# Fitting a helical minibinder to a glutathione S-transferase domain protein

The site on this glutathione S-transferase domain protein from Hyphomicrobiales posed a problem of mixed chemistry. Nonpolar side chains lay among carboxylates and backbone polar groups, so a binder had to cover the greasy surface without stranding its polar neighbours away from water.

Target sequence: MKRARLRSSFGASEAAEFSSLVPYIVYKICSADEWRTAEERGEFDGNPDDERDGFVHLSNADQVEGTLEKHFAGRKDLVLIGFDADALPSLRWEPSRRGEMFPHHYGSLPLAAVFSVEPITAPDDGEAAEEA

Starting binder, 78 residues: QSIREKVEEFIEEIKEMEKVANPALRKFLERLRREVEKVKGMSSEEEMEEKLEMYKEIEDEQLRRAGPSGEELRRLRQ

A model of the two together, with the target as the first chain:
Amino acid sequence: MKRARLRSSFGASEAAEFSSLVPYIVYKICSADEWRTAEERGEFDGNPDDERDGFVHLSNADQVEGTLEKHFAGRKDLVLIGFDADALPSLRWEPSRRGEMFPHHYGSLPLAAVFSVEPITAPDDGEAAEEA
Amino acid sequence: QSIREKVEEFIEEIKEMEKVANPALRKFLERLRREVEKVKGMSSEEEMEEKLEMYKEIEDEQLRRAGPSGEELRRLRQ
Repeated sequence: MKRARLRSSFGASEAAEFSSLVPYIVYKICSADEWRTAEERGEFDGNPDDERDGFVHLSNADQVEGTLEKHFAGRKDLVLIGFDADALPSLRWEPSRRGEMFPHHYGSLPLAAVFSVEPITAPDDGEAAEEA
Repeated sequence: QSIREKVEEFIEEIKEMEKVANPALRKFLERLRREVEKVKGMSSEEEMEEKLEMYKEIEDEQLRRAGPSGEELRRLRQ
């Protein structure tokens, strides 16, 4: 019998059960202050860039590190919030200018969709972070 | 402890977690509990044990993904 913890140990039927049970999570990075405000209001309206662009910028799990490096370098007191994609009614997958697909939500992020909240710290500016 | 008792115990643990979980975790736990309840209808005790093990591993992974929120729920497994 294959071990259930290894991906190769799941059969086709079990893989279907797994994918139907496990939520797909998309992530928002914001300051602790922005998140505290969202908690008080019951929804996250977006940061100034989101408001300007008309949708809330999100990331897949494998895009979080790149987003931190590109847009949040040197910033402290950040929070990584995971949202259940199935609970986001206006989620669309759209290309960046480089063609990579990113999740965008056209509307506020409801707190009822929150799966995880985790404090994080962005890496320092590029040269300093590489030496640490 | 019989496999039937293990399944019932796991269902009750999930129900307790549902009471205090955030909405997204509760949605996952409710779906999980429904699948575990189907295990009660299986005729093979060996298959029941395999499915229960699988569902416990799925639960453990999702609670770990949830970070501190999932750790809080884990303490309810007693």

All structures here were predictions, and each effect on binding was computed from the modelled interface rather than measured.

At the start, the binder's second and third helices lay across the target's helical L21, loop residues V22 and P23, and strand residue F115. Binder K27 and K51 formed salt bridges with target D84 and E17, respectively. Each round mutated the working design, meaning the best so far, and was compared with it.

## The rim and the hydrophobic centre

Round 1 tried E57I, which ranked about the same and was not kept. Neither side chain made a lasting contact with the target, which probably explains why removing the charge mattered so little.

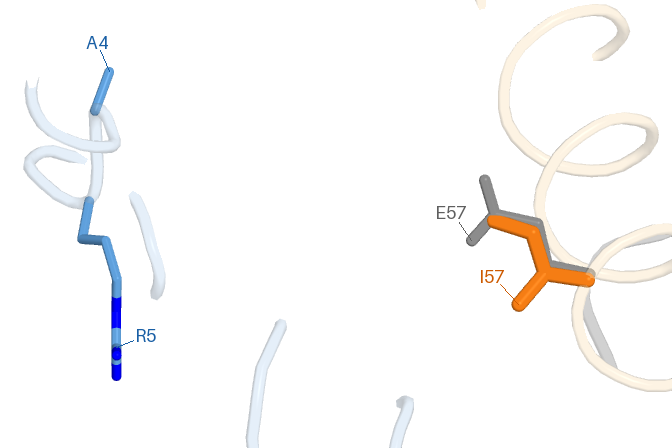
E57I near target A4 and R5, with the old side chain in gray, the new one in orange and target residues in blue. Each close-up shows one of several predicted models, with close polar atoms joined by dashes; the text counts only contacts that most of the models share.

Round 2 combined E50L, A66H and P68K, and ranked far worse. Binder A66 had rested on target F115, P68 had grazed target V117, and E50 had no regular partner. The variant could not be placed reliably. Histidine may have crowded F115, but its effect could not be separated from the others.

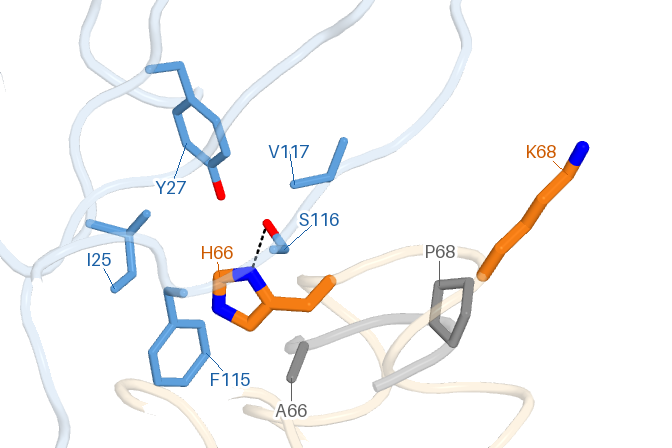
A66H and P68K with target I25, Y27, F115, S116 and V117.

With F28W in round 3, predicted affinity was essentially unchanged, and the starting design stayed. Phenylalanine had packed against target L21, whereas tryptophan hydrogen-bonded to that residue's backbone and leaned on target P23. Binder N22 and A24 gained packing too, but the K27 salt bridge and the contact of Q62 with target V22 disappeared, perhaps cancelling the gains.

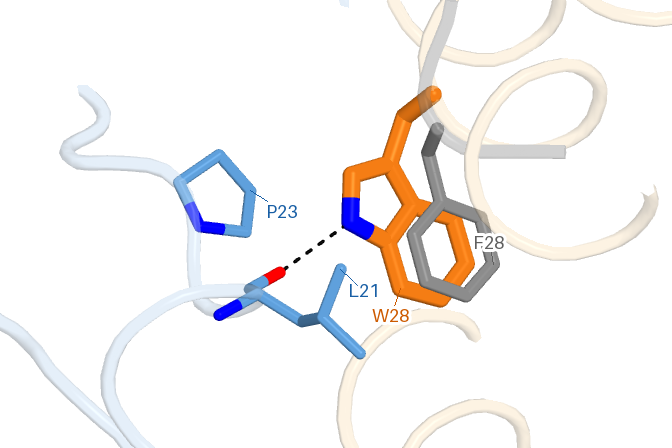
F28W beside target L21 and P23.

Round 4 introduced F28I, E53V and M54V, and predicted affinity decreased sharply. Binder F28 had covered target L21, and M54 had reached target F10 and E14, while E53 had no steady contact. Shorter, branched side chains may have failed to span those gaps, although no trustworthy pose emerged to show it.

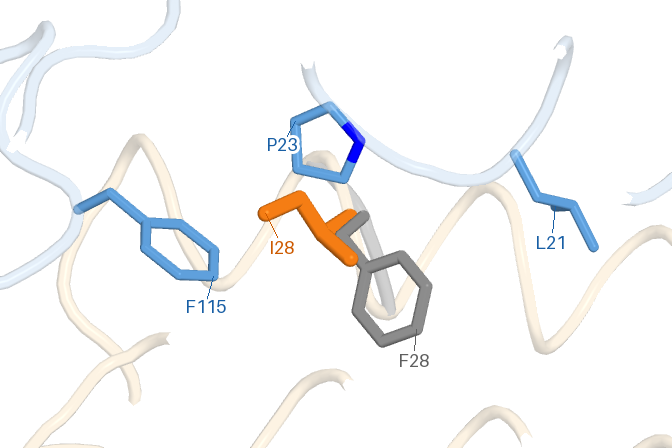
F28I, laid onto the earlier design's pose, with target L21, P23 and F115.

## The strand edge and the neighbouring loop

In round 5, N22H ranked worse. The asparagine, in the loop before the binder's second helix, had hydrogen-bonded to the backbone of target F115; histidine only brushed target V114. The binder shifted, losing the K51 salt bridge and the bond from R65 to the backbone of target P23. This suggested that position 22 helped set the whole pose.

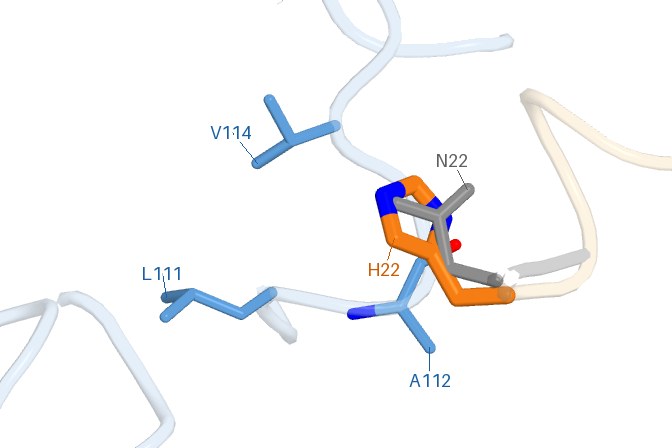
N22H, with the old binder laid onto the new pose, near target L111, A112 and V114.

R31Y, K51R and Q62V came together in round 6 and ranked far worse. Binder R31 had lain lightly against target S20, L21 and D86, K51 had paired with target E17, and Q62 had met target V22. With the new complex too uncertain to interpret, the contacts did not explain the loss.

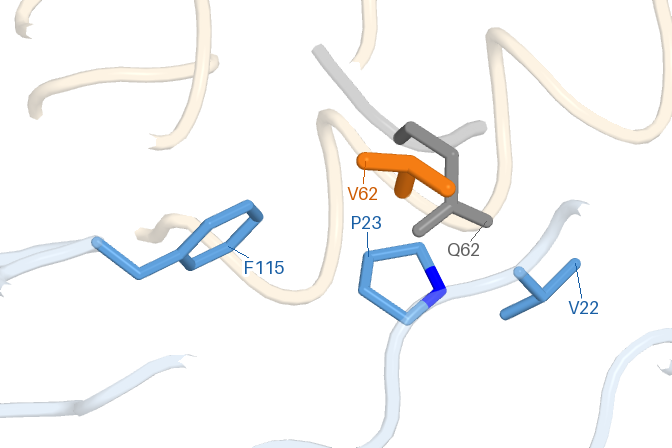
Q62V with target V22, P23 and F115.

Round 7 made A24R, L25N and E57Q, and predicted affinity decreased greatly. Binder A24 and L25 had both packed against target F115, while E57 had no settled partner. Again the binder's placement was unreliable, so it remains an inference that polar side chains suited this aromatic surface poorly.

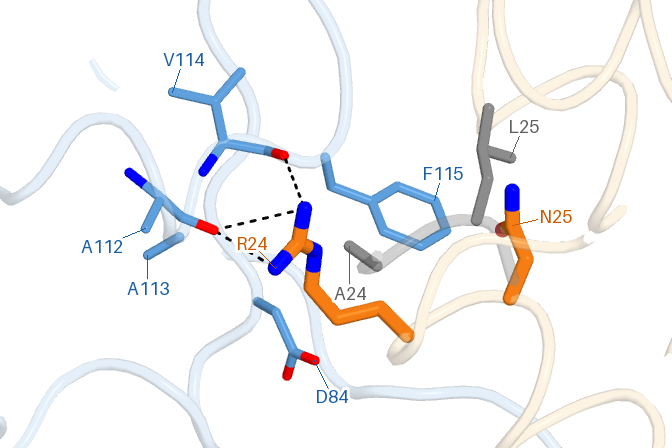
A24R and L25N near target D84, A112, A113, V114 and F115.

## Between target L21 and F115

Round 8 tried F28Y, which ranked better and became the working design. Where phenylalanine had packed only against target L21, tyrosine also met target V22, P23, D84 and F115, and hydrogen-bonded to D84. The added hydroxyl plausibly anchored the ring among nonpolar groups while giving the carboxylate a partner. Elsewhere, binder Q62 traded its packing on target V22 for a hydrogen bond to the L21 backbone, and binder P23 left target A112.

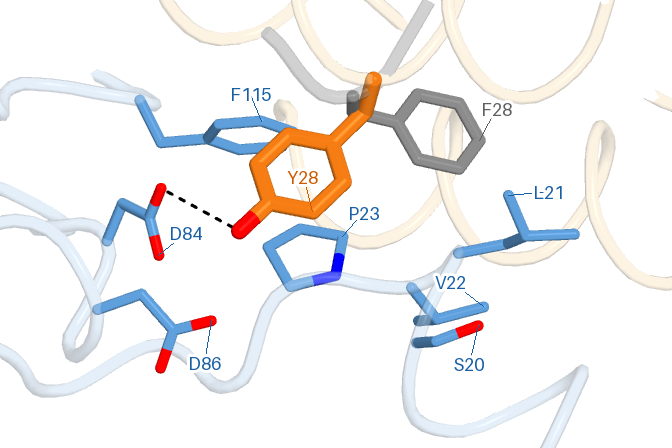
F28Y among target L21, V22, P23, D84 and F115.

A24I, L32I and P68Y, in round 9, ranked far worse. Binder I24 added contacts with target D84 and A113, but Y28 lost its packing against target F115. Position 32 still only skimmed target L21, and Y68 gave up proline's contact with target E118. Crowding of Y28 by the larger I24 was one possible cause, though it was not isolated.

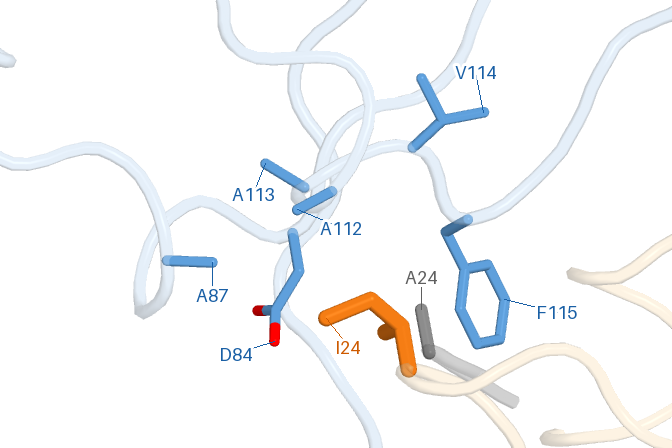
A24I with target D84, A113, V114 and F115.

In round 10, L25I, Y28F and R65E decreased predicted affinity. Binder I25 still met target F115, but F28 could not hydrogen-bond to target D84. E65 lost arginine's bond to the backbone of target P23 and its packing on target V22 and I25. Given round 8, the missing hydroxyl probably contributed, as might glutamate's lack of a side-chain hydrogen-bond donor.

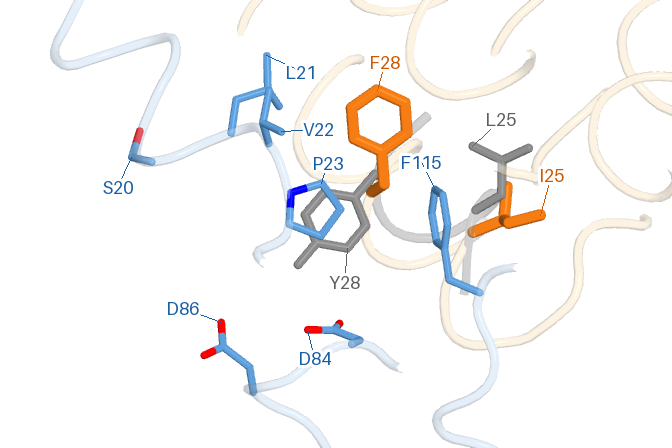
Y28F and L25I with target L21, P23, D84 and F115.

Round 11 tested A66I alone, and it ranked worse. Both side chains lay against target F115. Binder R65 and S69 gained hydrogen bonds to target Y27 and E118, respectively, but R65 came away from target I25. The contacts gave no clear reason for the loss; the space beside F115 may simply have suited a methyl group better.

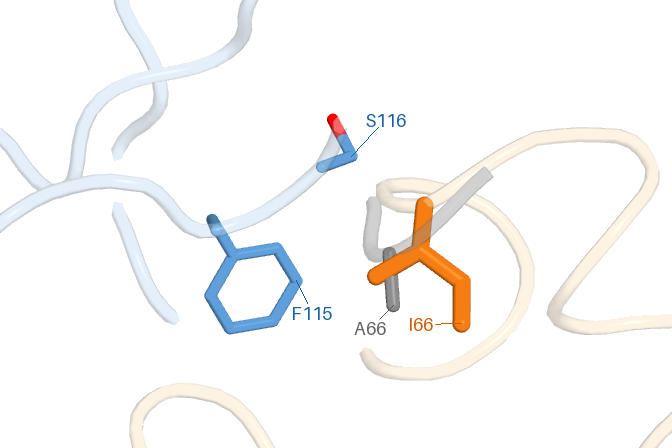
A66I beside target F115 and S116.

Round 12 brought L25F, L32F and K51L, with a large decrease in predicted affinity. Binder F25 stayed on target F115 and F32 packed more fully against target L21, but L51 lost the salt bridge to target E17. The pose moved, Y28 left target F115, and binder Y55 lost a hydrogen bond to E17. Either the aromatic bulk or the loss of partners for that carboxylate could have been responsible.

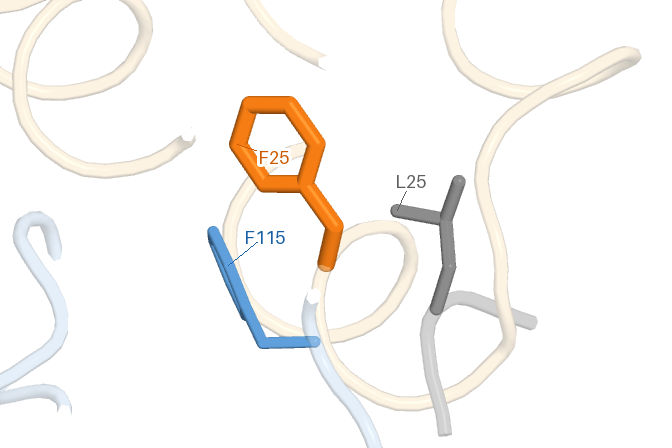
L25F beside target F115.

## The target's loops and their flanks

In round 13, N22P, E61D and R65Q increased predicted affinity, and all three entered the working design. Binder P22 exchanged asparagine's hydrogen bond for packing against target V114 and F115. Binder P23 regained target A112, while A24 met target A113 and formed a backbone-to-backbone hydrogen bond with target V114. Proline's rigidity may have held this stretch in a suitable shape.

Binder Q65 kept the hydrogen bond to the backbone of target P23, packed against target I25 and F115, and bonded to target Y27 through its own backbone. The shorter D61 largely withdrew from target F18 and V22. No single mutation could be given the credit.

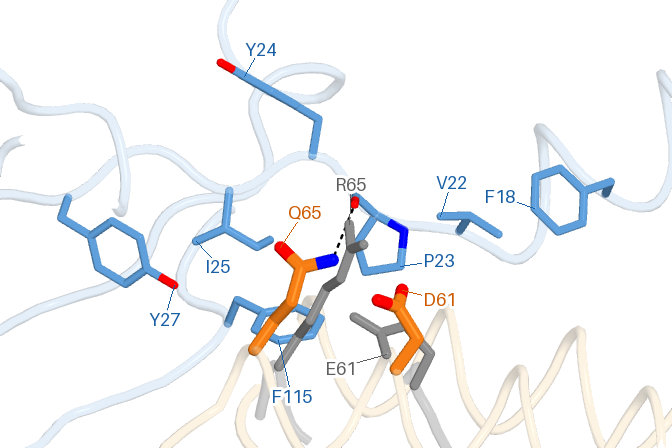
R65Q and E61D with target F18, V22, P23, I25, Y27 and F115.

Round 14 made D61E, Q62L and G70A; the variant ranked better and was carried forward. The restored E61 reached target V22 again. L62 gave up glutamine's bond to the target L21 backbone but packed against target F115 as well as P23, and position 70 remained out of steady contact. Binder R31 and S69 also lost hydrogen bonds to the target backbone. Better nonpolar burial may have outweighed these losses, although glutamate and alanine also favor helices more than the residues they replaced.

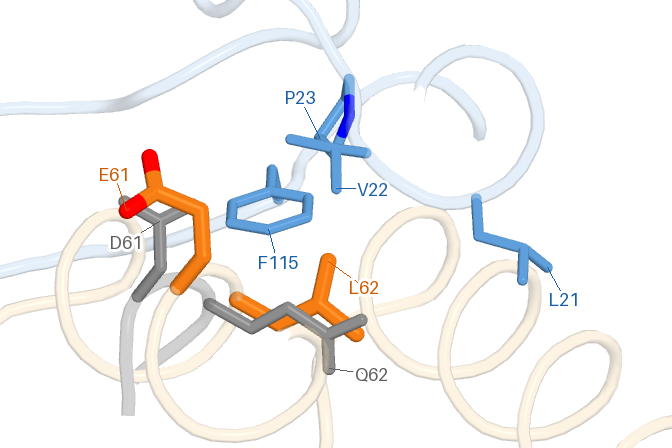
Q62L and D61E with target L21, V22, P23 and F115.

With L25M, M54G and A66L, round 15 ranked far worse. Binder M25 and L66 both stayed on target F115, with L66 also reaching target S116, but G54 surrendered methionine's packing against target F10 and E17. The K51 salt bridge vanished, as did the contacts of binder P22 and P23 with target V114 and A112. A helix-weakening glycine and extra bulk at position 66 were both plausible causes.

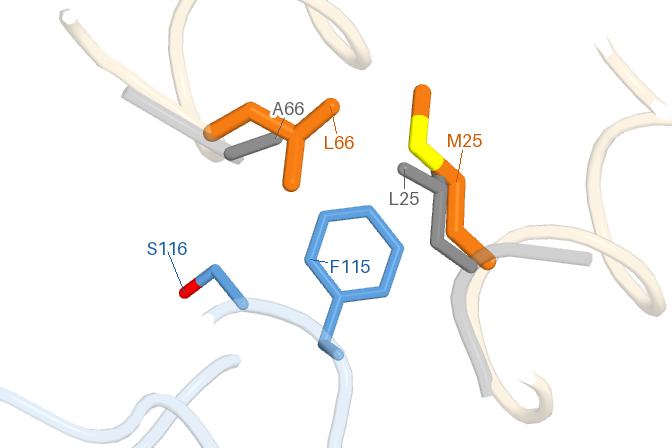
A66L and L25M beside target F115 and S116.

Round 16 tried P23M, and predicted affinity decreased, so proline stayed. Both residues packed against target A112, and the only contact lost was between binder Q65 and target P23. That explained little, though proline may have steadied the start of the second helix.

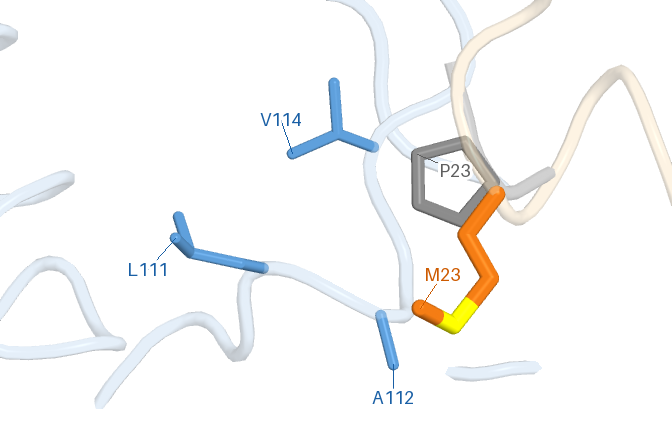
Binder P23M near target L111, A112 and V114.

## The whole interface

The best design came from round 14 and ranked far better than the start, with a confidently predicted interface. It carried N22P, F28Y, Q62L, R65Q and G70A.

Final binder: QSIREKVEEFIEEIKEMEKVAPPALRKYLERLRREVEKVKGMSSEEEMEEKLEMYKEIEDELLRQAGPSAEELRRLRQ

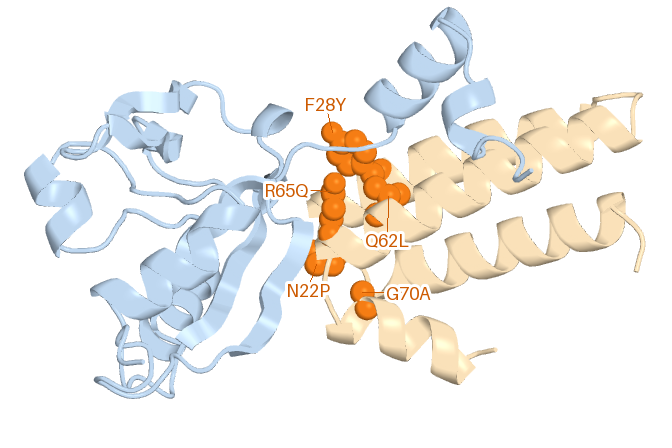
The final complex, with the target in pale blue, the binder in pale orange and side chains that differ from the start as orange spheres.

The predictions favored a binder that surrounded target F115 with closely fitting nonpolar side chains: P22, A24, L25, L62 and A66. The clearest single preference was for tyrosine at binder position 28, with its ring against target L21, P23 and F115 and a hydrogen bond to target D84. Binder Q65 supplied a hydrogen bond to the target loop's backbone. Along the target helix, binder M54 and I58 covered nonpolar surface, while K51 and Y55 gave target E17 polar partners. Support for binder P22, L62 and Q65 came only from combined mutations.

On the binder, the predictions disfavored histidine at 22, methionine at 23 and isoleucine at 66, each tested alone. Less directly, they argued against enlarging A24, replacing L25, shortening M54 or removing the charge of K51. Extra bulk often failed to help, and the favored designs paired snug packing with partners for the target's polar groups.